This site on the aldehyde-activating protein from Bacillota poses a mixed chemical problem. It is mostly loop, with a few strand residues, and it sets aromatic rings among acidic and basic side chains. A binder has to cover the rings while giving nearby charges and backbone groups suitable partners.

Target sequence: MEIYVNPNCKKIRGSHILEVSCAYCNCFIAKYQKVGESNFVKMYNDRIIEGSIDFSKYHGAIFCPNCSERIATRYITKMDKKEAYRFVPSAFHKKRIIY

Starting antibody Fv: VH: EVQLVESGGGLVQPGGSLRLSCATSGYDFNKSSMHWMRQAPGKGLEWVAGIRVITDRTSYADSVKGRFTISVDKSKNTLYLQMNSLRAEDTAVYYCARQGMDDDTGLPKGLDVWGQGTLVTVSS VL: DIQMTQSPSSLSASVGDRVTITCRASQDVEHLLNWYQQKPGKAPKLLIYYADNLESGVPSRFSGSGSGTDYTLTISSLQPEDFATYYCQQEFSTVYTFGAGTKVEIK

Backbone model:
Amino acid sequence: MEIYVNPNCKKIRGSHILEVSCAYCNCFIAKYQKVGESNFVKMYNDRIIEGSIDFSKYHGAIFCPNCSERIATRYITKMDKKEAYRFVPSAFHKKRIIY
Amino acid sequence: EVQLVESGGGLVQPGGSLRLSCATSGYDFNKSSMHWMRQAPGKGLEWVAGIRVITDRTSYADSVKGRFTISVDKSKNTLYLQMNSLRAEDTAVYYCARQGMDDDTGLPKGLDVWGQGTLVTVSS
Amino acid sequence: DIQMTQSPSSLSASVGDRVTITCRASQDVEHLLNWYQQKPGKAPKLLIYYADNLESGVPSRFSGSGSGTDYTLTISSLQPEDFATYYCQQEFSTVYTFGAGTKVEIK
């Protein structure tokens, strides 16, 4: 499986790293910089470090590249107009990565 | 070359049963979802059922739920539609299709490859 | 189920005309909308996927647009081979639905 580094990613100090996978087939989806301890219900494109999908080209919903299930839907935030992905409930797993 | 070939259509009485097959070749069968559509004579397209091949997750149109069963045999790269309790309104050409994926963007491509269709006629 | 309202149901146009066909979903389908062409006696052929992406081998006179609930298929300069019925289809839900179709006739 090819891994795509996200050139749009901005490094964020004080974040922790989440590894996101498909709940249906466990395929890797994204490595993400999570800020704070609030519920993980969305991710911003510019916080995605890398993924199994090329997030520099992708402006739509996230589908698992292995099983084709919809993982998240795309939207633009109202306040700061950032590209974001809202997770379909129960469609993903997350794992905190400790370095 | 990707190919989908339907078979198993024919004439059946109301209340009868029929099993359709869709033989696939030329692509990784496990990497797609597969779908059945139908089209009554002179009418539009209707989606019937779909299956995620890897996980066996299924979905059905309300009009066929409880009567039709979609399934796959991964060892034969074959999709099936078991049709029970057939009614006159089930008369149609039935198509199988795969859902494609754009490898460059990761976007779904809709139903990018279709079979030729097989006719099911439900009549006294 | 998500209802897909397609209009017009039919139209007649001359070669070279710009043709537009609309599709309205009963809820936001988030660009998960496809367009198909079907000629008599043939299986449907994918034209446009994910609202505005052109399928390989489809002539560039075909284009898609829209977002949310409202989507449009455009043929910029109608050709004789574009005589067909066109369908929209959503894949936002695991239960797919098609529009009723638009029959395009050449004058």

All structures and binding outcomes here are computed predictions, and none comes from an assay. Numbering runs sequentially along each chain rather than by an antibody scheme. Binder residues are marked VH or VL, and each trial is made on, and compared with, the current lead, initially the starting Fv.

## Trial 1: VH G106D

VH G106, in CDR-H3, only grazes target F63. The prediction for VH G106D: a worse binder. The model cannot place the variant reliably, so there are no new contacts to read. A short carboxylate may be costly to bury near this ring. The edit is dropped.

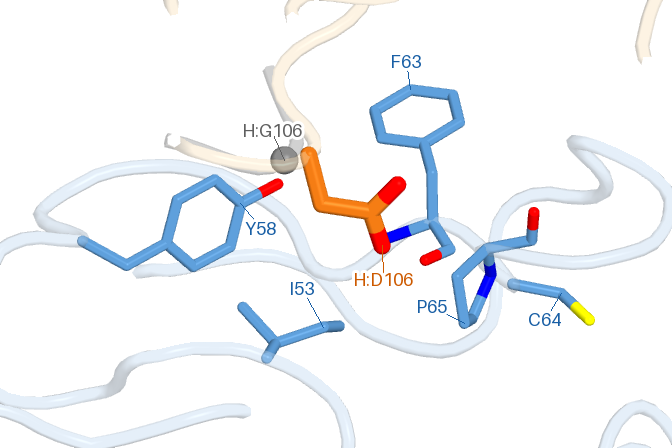
VH G106D overlaid on the lead's pose near target I53, Y58 and F63, with the old residue gray, the new one orange and the target blue. In every panel, a dashed line is a polar contact in that particular model; the text follows the consensus of the predictions, so the two can differ.

## Trial 2: VH D104T and G106K

Both positions are in CDR-H3, where VH D104 brushes target K57 and VH G106 brushes F63. The pair is predicted to benefit binding.

VH T104 has no stable contact, but VH K106 lies against target I53, and VH K31 gains a hydrogen bond to N66. Lysine's long hydrocarbon stem may cover nonpolar surface that glycine and aspartate cannot, though the two edits are not separated. Both enter the current lead.

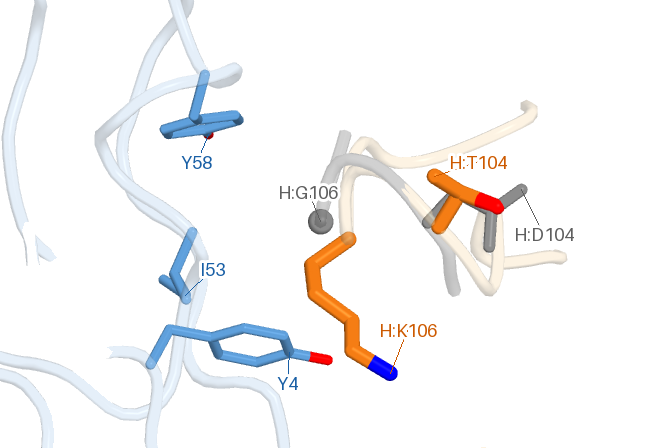
VH G106K and D104T with target Y4, I53 and Y58.

## Trial 3: VH I54D

VH I54, in CDR-H2, rests against target N66. In this model, VH I54D appears to leave the binder far worse at binding, with no dependable docking arrangement. Aspartate probably removes useful nonpolar contact and brings a charge that is hard to desolvate. The lead keeps isoleucine.

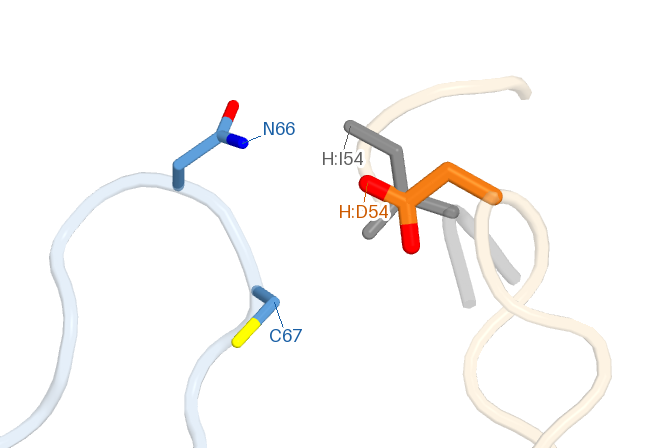
VH I54D overlaid on the lead's pose beside target N66 and C67.

## Trial 4: VH R57M and VL L32F

VH R57, in CDR-H2, contacts target Y24 and forms a salt bridge with E69. VL L32, in CDR-L1, sits against F63. Introducing both edits sharply lowers predicted affinity, and the binding mode becomes uncertain. Methionine cannot replace the salt bridge, and phenylalanine may crowd F63, so either could be responsible. Neither is kept.

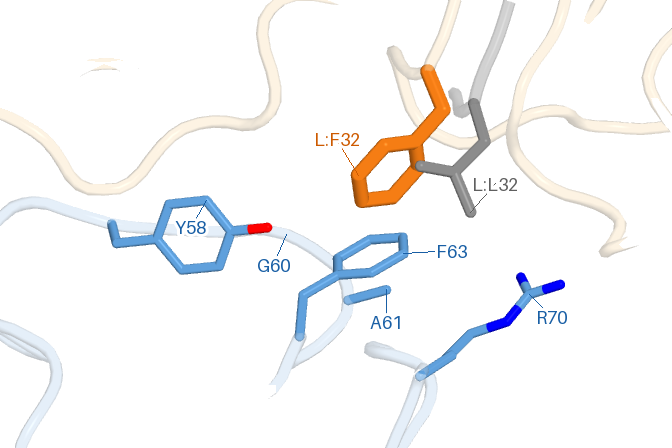
VL L32F among target Y58, A61, F63 and R70.

## Trial 5: VH K31R and VL L32V

VH K31, in CDR-H1, hydrogen-bonds to target N66, while VL L32 touches F63. Once these edits are introduced, the modelled interaction weakens.

VH R31 only skims N66, and VL V32 still reaches F63. New contacts from VH Q99 to target S68, VH K106 to Y4 and VL E30 to G60 do not compensate. The lost hydrogen bond or valine's smaller surface could explain the decline. The lead stands.

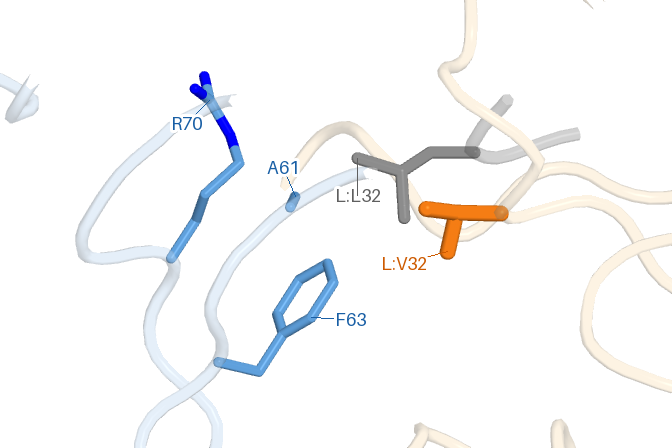
VL L32V with target A61, F63 and R70.

## Trial 6: VH T55M and VL F92L

VH T55, in CDR-H2, lies against target Y24, and VL F92, in CDR-L3, against R70. If you make both edits, predicted binding goes down steeply, and no trustworthy complex emerges. Methionine may be too long for threonine's space, or leucine a poor substitute for a ring beside arginine. Both are discarded.

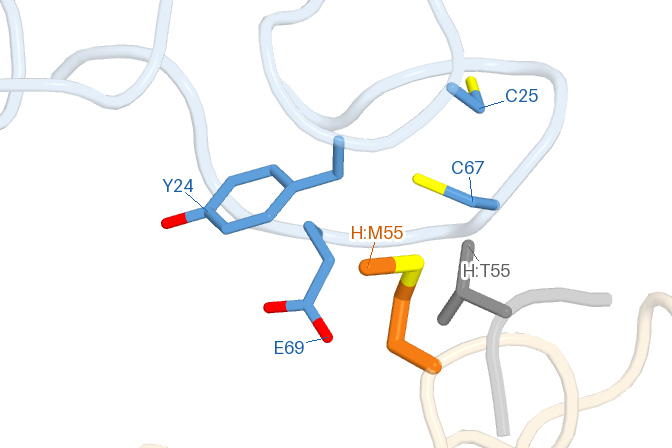
VH T55M near target Y24, C25, C67 and E69.

## Trial 7: VH R57Y

This edit changes only VH R57, the partner of target Y24 and E69. The computed result: a far worse binder, which the model cannot dock with any certainty. Tyrosine offers a ring to Y24 but no positive charge to E69, which suggests that bulk cannot replace the salt bridge. Arginine stays.

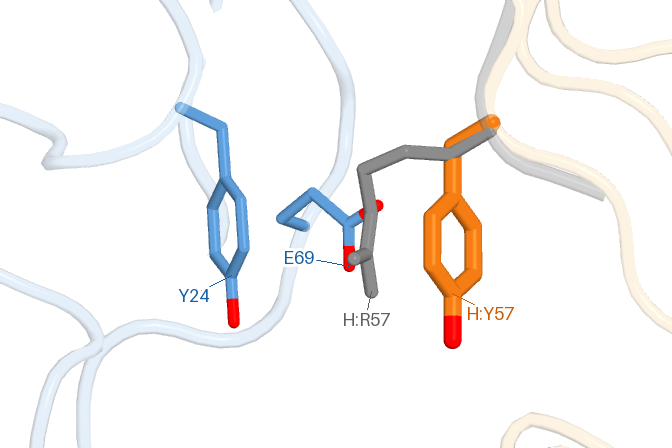
VH R57Y overlaid on the lead's pose with target Y24 and E69.

## Trial 8: VH R57N and VL E30W

VH R57 again starts against target Y24 and E69, and VL E30, in CDR-L1, touches strand residue T73. The combination is likely, by prediction, to be very detrimental to binding, and its placement is unresolved.

Asparagine is short and neutral, so this fits a need for arginine's reach and charge. The bulky tryptophan may also contribute. The lead is unchanged.

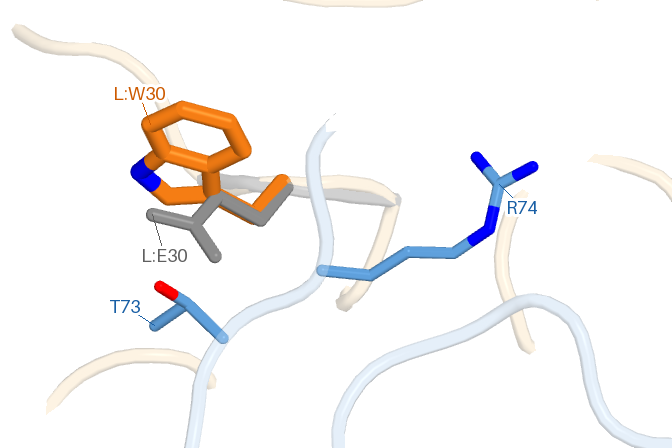
VL E30W overlaid on the lead's pose near target T73 and R74.

## Trial 9: VH I54L, VH L107F and VL H31F

VH I54 touches target N66, VH L107 in CDR-H3 touches Y58, and VL H31 in CDR-L1 has no consistent partner. In this model, the three edits appear to leave the binder better at binding.

The pose moves. VH L54 meets target N66 and C67, VH F107 retains Y58, and VL F31 reaches R74 and I76. VH T55 trades its Y24 contact for a hydrogen bond to E69, and the VH T104 backbone bonds to Y4. Hydrogen bonds from VH K31 to N66 and VL Y50 to the A61 backbone disappear, though VH K31 still touches N66.

Broader nonpolar coverage is a plausible reason, but no single edit can take the credit. All three are carried forward.

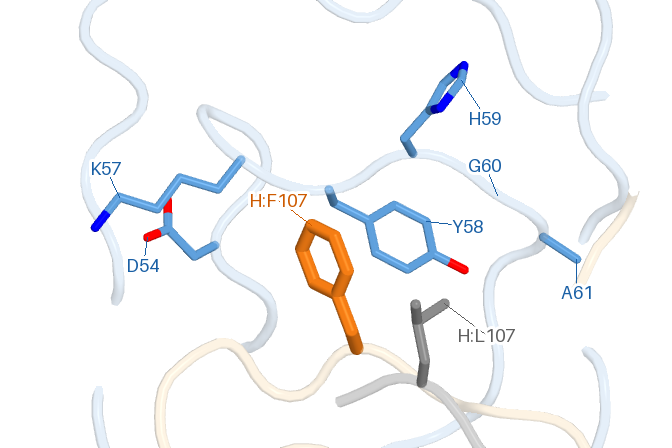
VH L107F with target D54, K57, Y58 and H59.

## Trial 10: VH P108A

VH P108, in CDR-H3, sits against target F63. Introducing VH P108A raises predicted affinity substantially.

VH A108 keeps that contact and adds a hydrogen bond from its backbone to target Y58. Proline has no amide hydrogen and restricts the backbone, so alanine probably frees a donor or lets the loop settle into bonding position. This becomes the current lead.

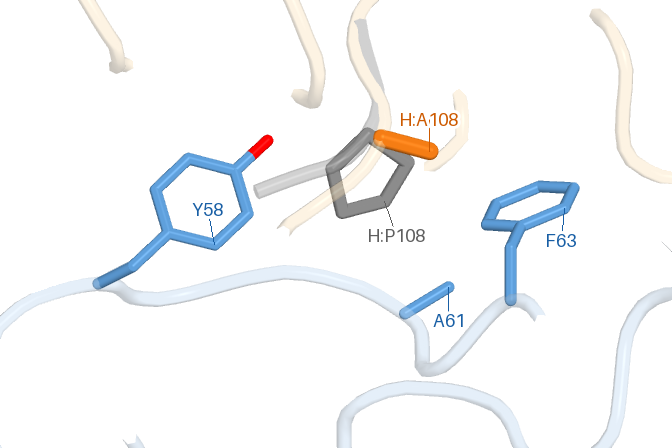
VH P108A with target Y58, A61 and F63.

## Trial 11: VH S33A

VH S33, in CDR-H1, makes glancing contact with target S68. With VH S33A, the modelled interaction persists essentially unaltered.

Alanine touches S68 just as lightly. The VH K31 backbone gains a hydrogen bond to S68, while VH R52 loses its salt bridge with E69. These changes may offset each other, and the serine hydroxyl seems dispensable. The edit is not adopted.

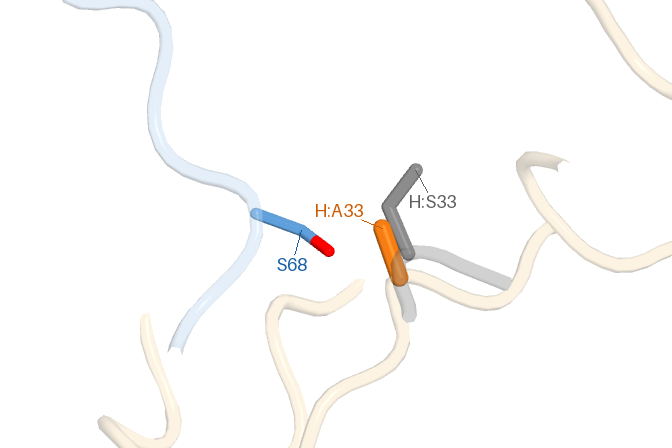
VH S33A beside target S68.

## Trial 12: VH F107L and VL Y50W

VH F107 now spans target I53, D54, F55 and Y58, and VL Y50, in CDR-L2, contacts Y58 and F63. If you make both edits, computed binding drops a long way.

VH L107 reaches only K57 and Y58, while VL W50 spreads over H59, G60, A61 and F63. VL L32 loses F63, VL D52 its salt bridge with R74, and VL N53 its hydrogen bond to the H59 backbone. Leucine may underfill its site, and tryptophan may displace its neighbors. Neither is retained.

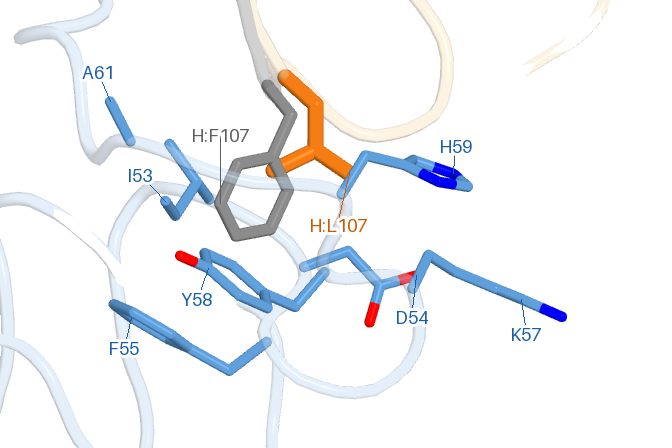
VH F107L with target I53, D54, F55, K57 and Y58.

## Trial 13: VH D103E

VH D103, in CDR-H3, is only marginally in contact with target Y4. The prediction: no real change in binding. Glutamate is equally peripheral, so extending the same charge by a methylene apparently finds nothing useful. The lead keeps aspartate.

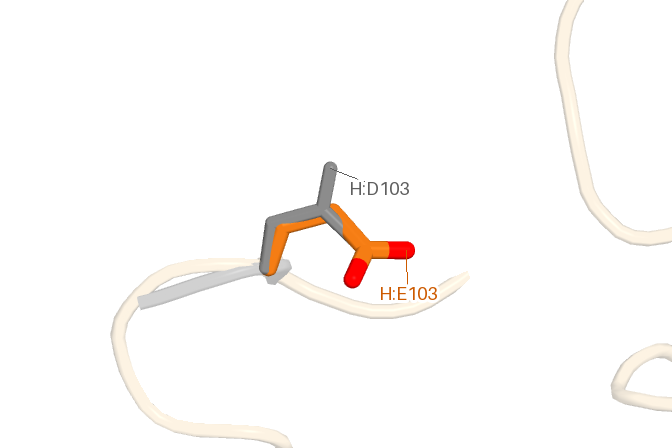
VH D103E, with no target residue close enough to draw.

## Trial 14: VH T105I and VL E91Y

VH T105, in CDR-H3, lies against target D54 and shares a backbone-to-backbone hydrogen bond with it. The backbone of VL E91, in CDR-L3, bonds to R70. These edits are predicted to be strongly detrimental, leaving no credible docked structure.

Larger side chains can disturb backbone bonds by shifting a loop, and removing an acid near R70 may also hurt. The causes cannot be separated, and both edits are dropped.

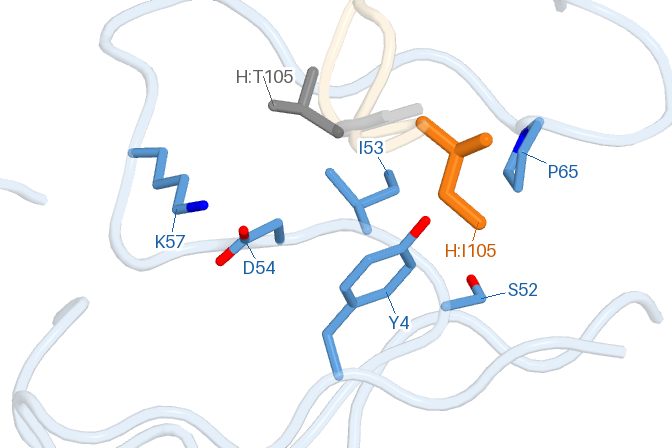
VH T105I overlaid on the lead's pose near target I53, D54 and K57.

## Trial 15: VH T105N, VH F107Q and VL F31I

VH T105 holds target D54, VH F107 covers I53, D54, F55 and Y58, and VL F31 lies on R74 and I76. In this model, the edits appear to leave the binder much worse at binding.

VH N105 keeps the backbone bond to D54 and touches K57. VH Q107 only hydrogen-bonds to the Y58 backbone, and VL I31 contacts G60 instead of the strand. VH T55 loses its bond to E69, and VL L32 loses A61 and F63. Giving up the aromatic rings probably costs more than the new hydrogen bond repays. None is carried forward.

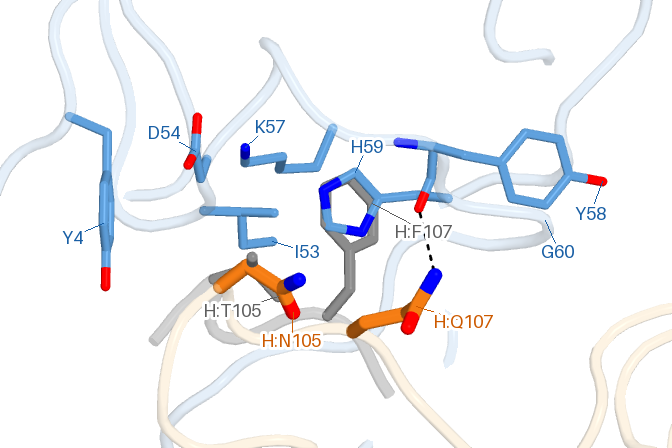
VH F107Q and T105N with target I53, D54, K57 and Y58.

## Trial 16: VL V95P

VL V95, in CDR-L3, has no lasting contact with the target. Introducing VL V95P raises predicted affinity.

Proline makes no steady contact either, although VH Q99 now meets target F63. The contacts do not readily explain the gain, but proline is common here in kappa chains and may stabilize the loop's shape. The edit is kept.

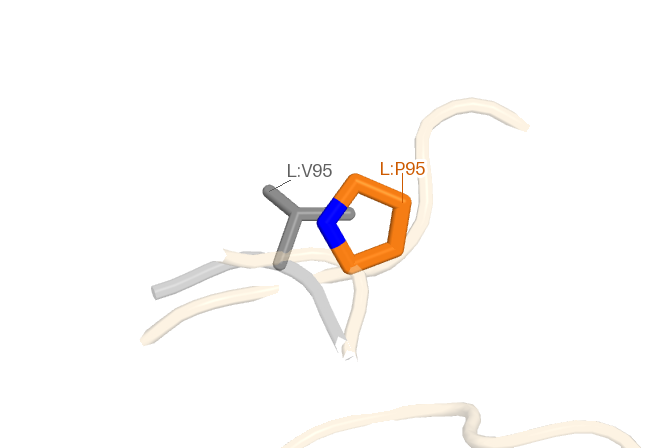
VL V95P, with no target residue near enough to show.

## What this target wants

The best design carries VH I54L, D104T, G106K, L107F and P108A with VL H31F and V95P. It is predicted to bind far better than the start, with a confidently modelled interface.

Final sequence: VH: EVQLVESGGGLVQPGGSLRLSCATSGYDFNKSSMHWMRQAPGKGLEWVAGIRVLTDRTSYADSVKGRFTISVDKSKNTLYLQMNSLRAEDTAVYYCARQGMDDTTKFAKGLDVWGQGTLVTVSS VL: DIQMTQSPSSLSASVGDRVTITCRASQDVEFLLNWYQQKPGKAPKLLIYYADNLESGVPSRFSGSGSGTDYTLTISSLQPEDFATYYCQQEFSTPYTFGAGTKVEIK

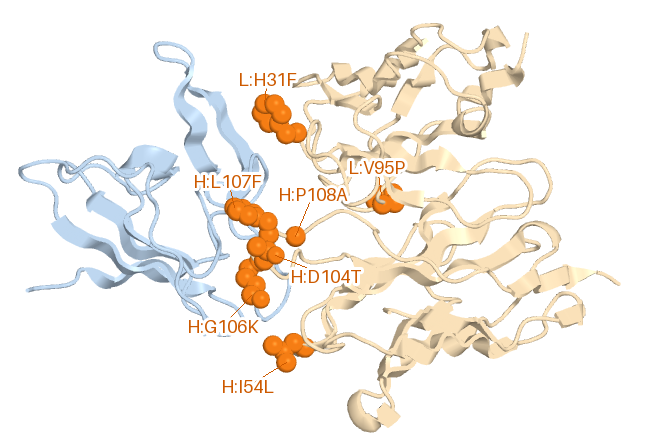
The final complex, with the target pale blue, the binder pale orange and side chains changed from the start as orange spheres.

The predictions favor arginine at VH 57 against target Y24 and E69, with VH R52 also pairing with E69, and an aliphatic residue at VH 54 beside N66 and C67. In CDR-H3, they favor alanine over proline at VH 108 for the backbone bond to Y58. With less certainty, because these edits came in groups, they favor VH T105 at D54, VH K106 along Y4 and I53, and an aromatic VH F107 across I53 to Y58.

On the light chain, the favored arrangement puts VL F31 over target R74 and I76, VL L32 and Y50 at F63, and the acids VL E30 and D52 opposite R86 and R74. The backbones of VL E91 and F92 hold R70, perhaps helped by VL P95.

The predictions argue against aspartate at VH 54 or 106 and neutral replacements for VH R57. Combinations that remove the rings at VH 107, VL 31 or VL 92, or add bulk at VL 30, 32, 50 or 91, also fare badly. Conservative edits at VH 33 and 103 are expected to change little.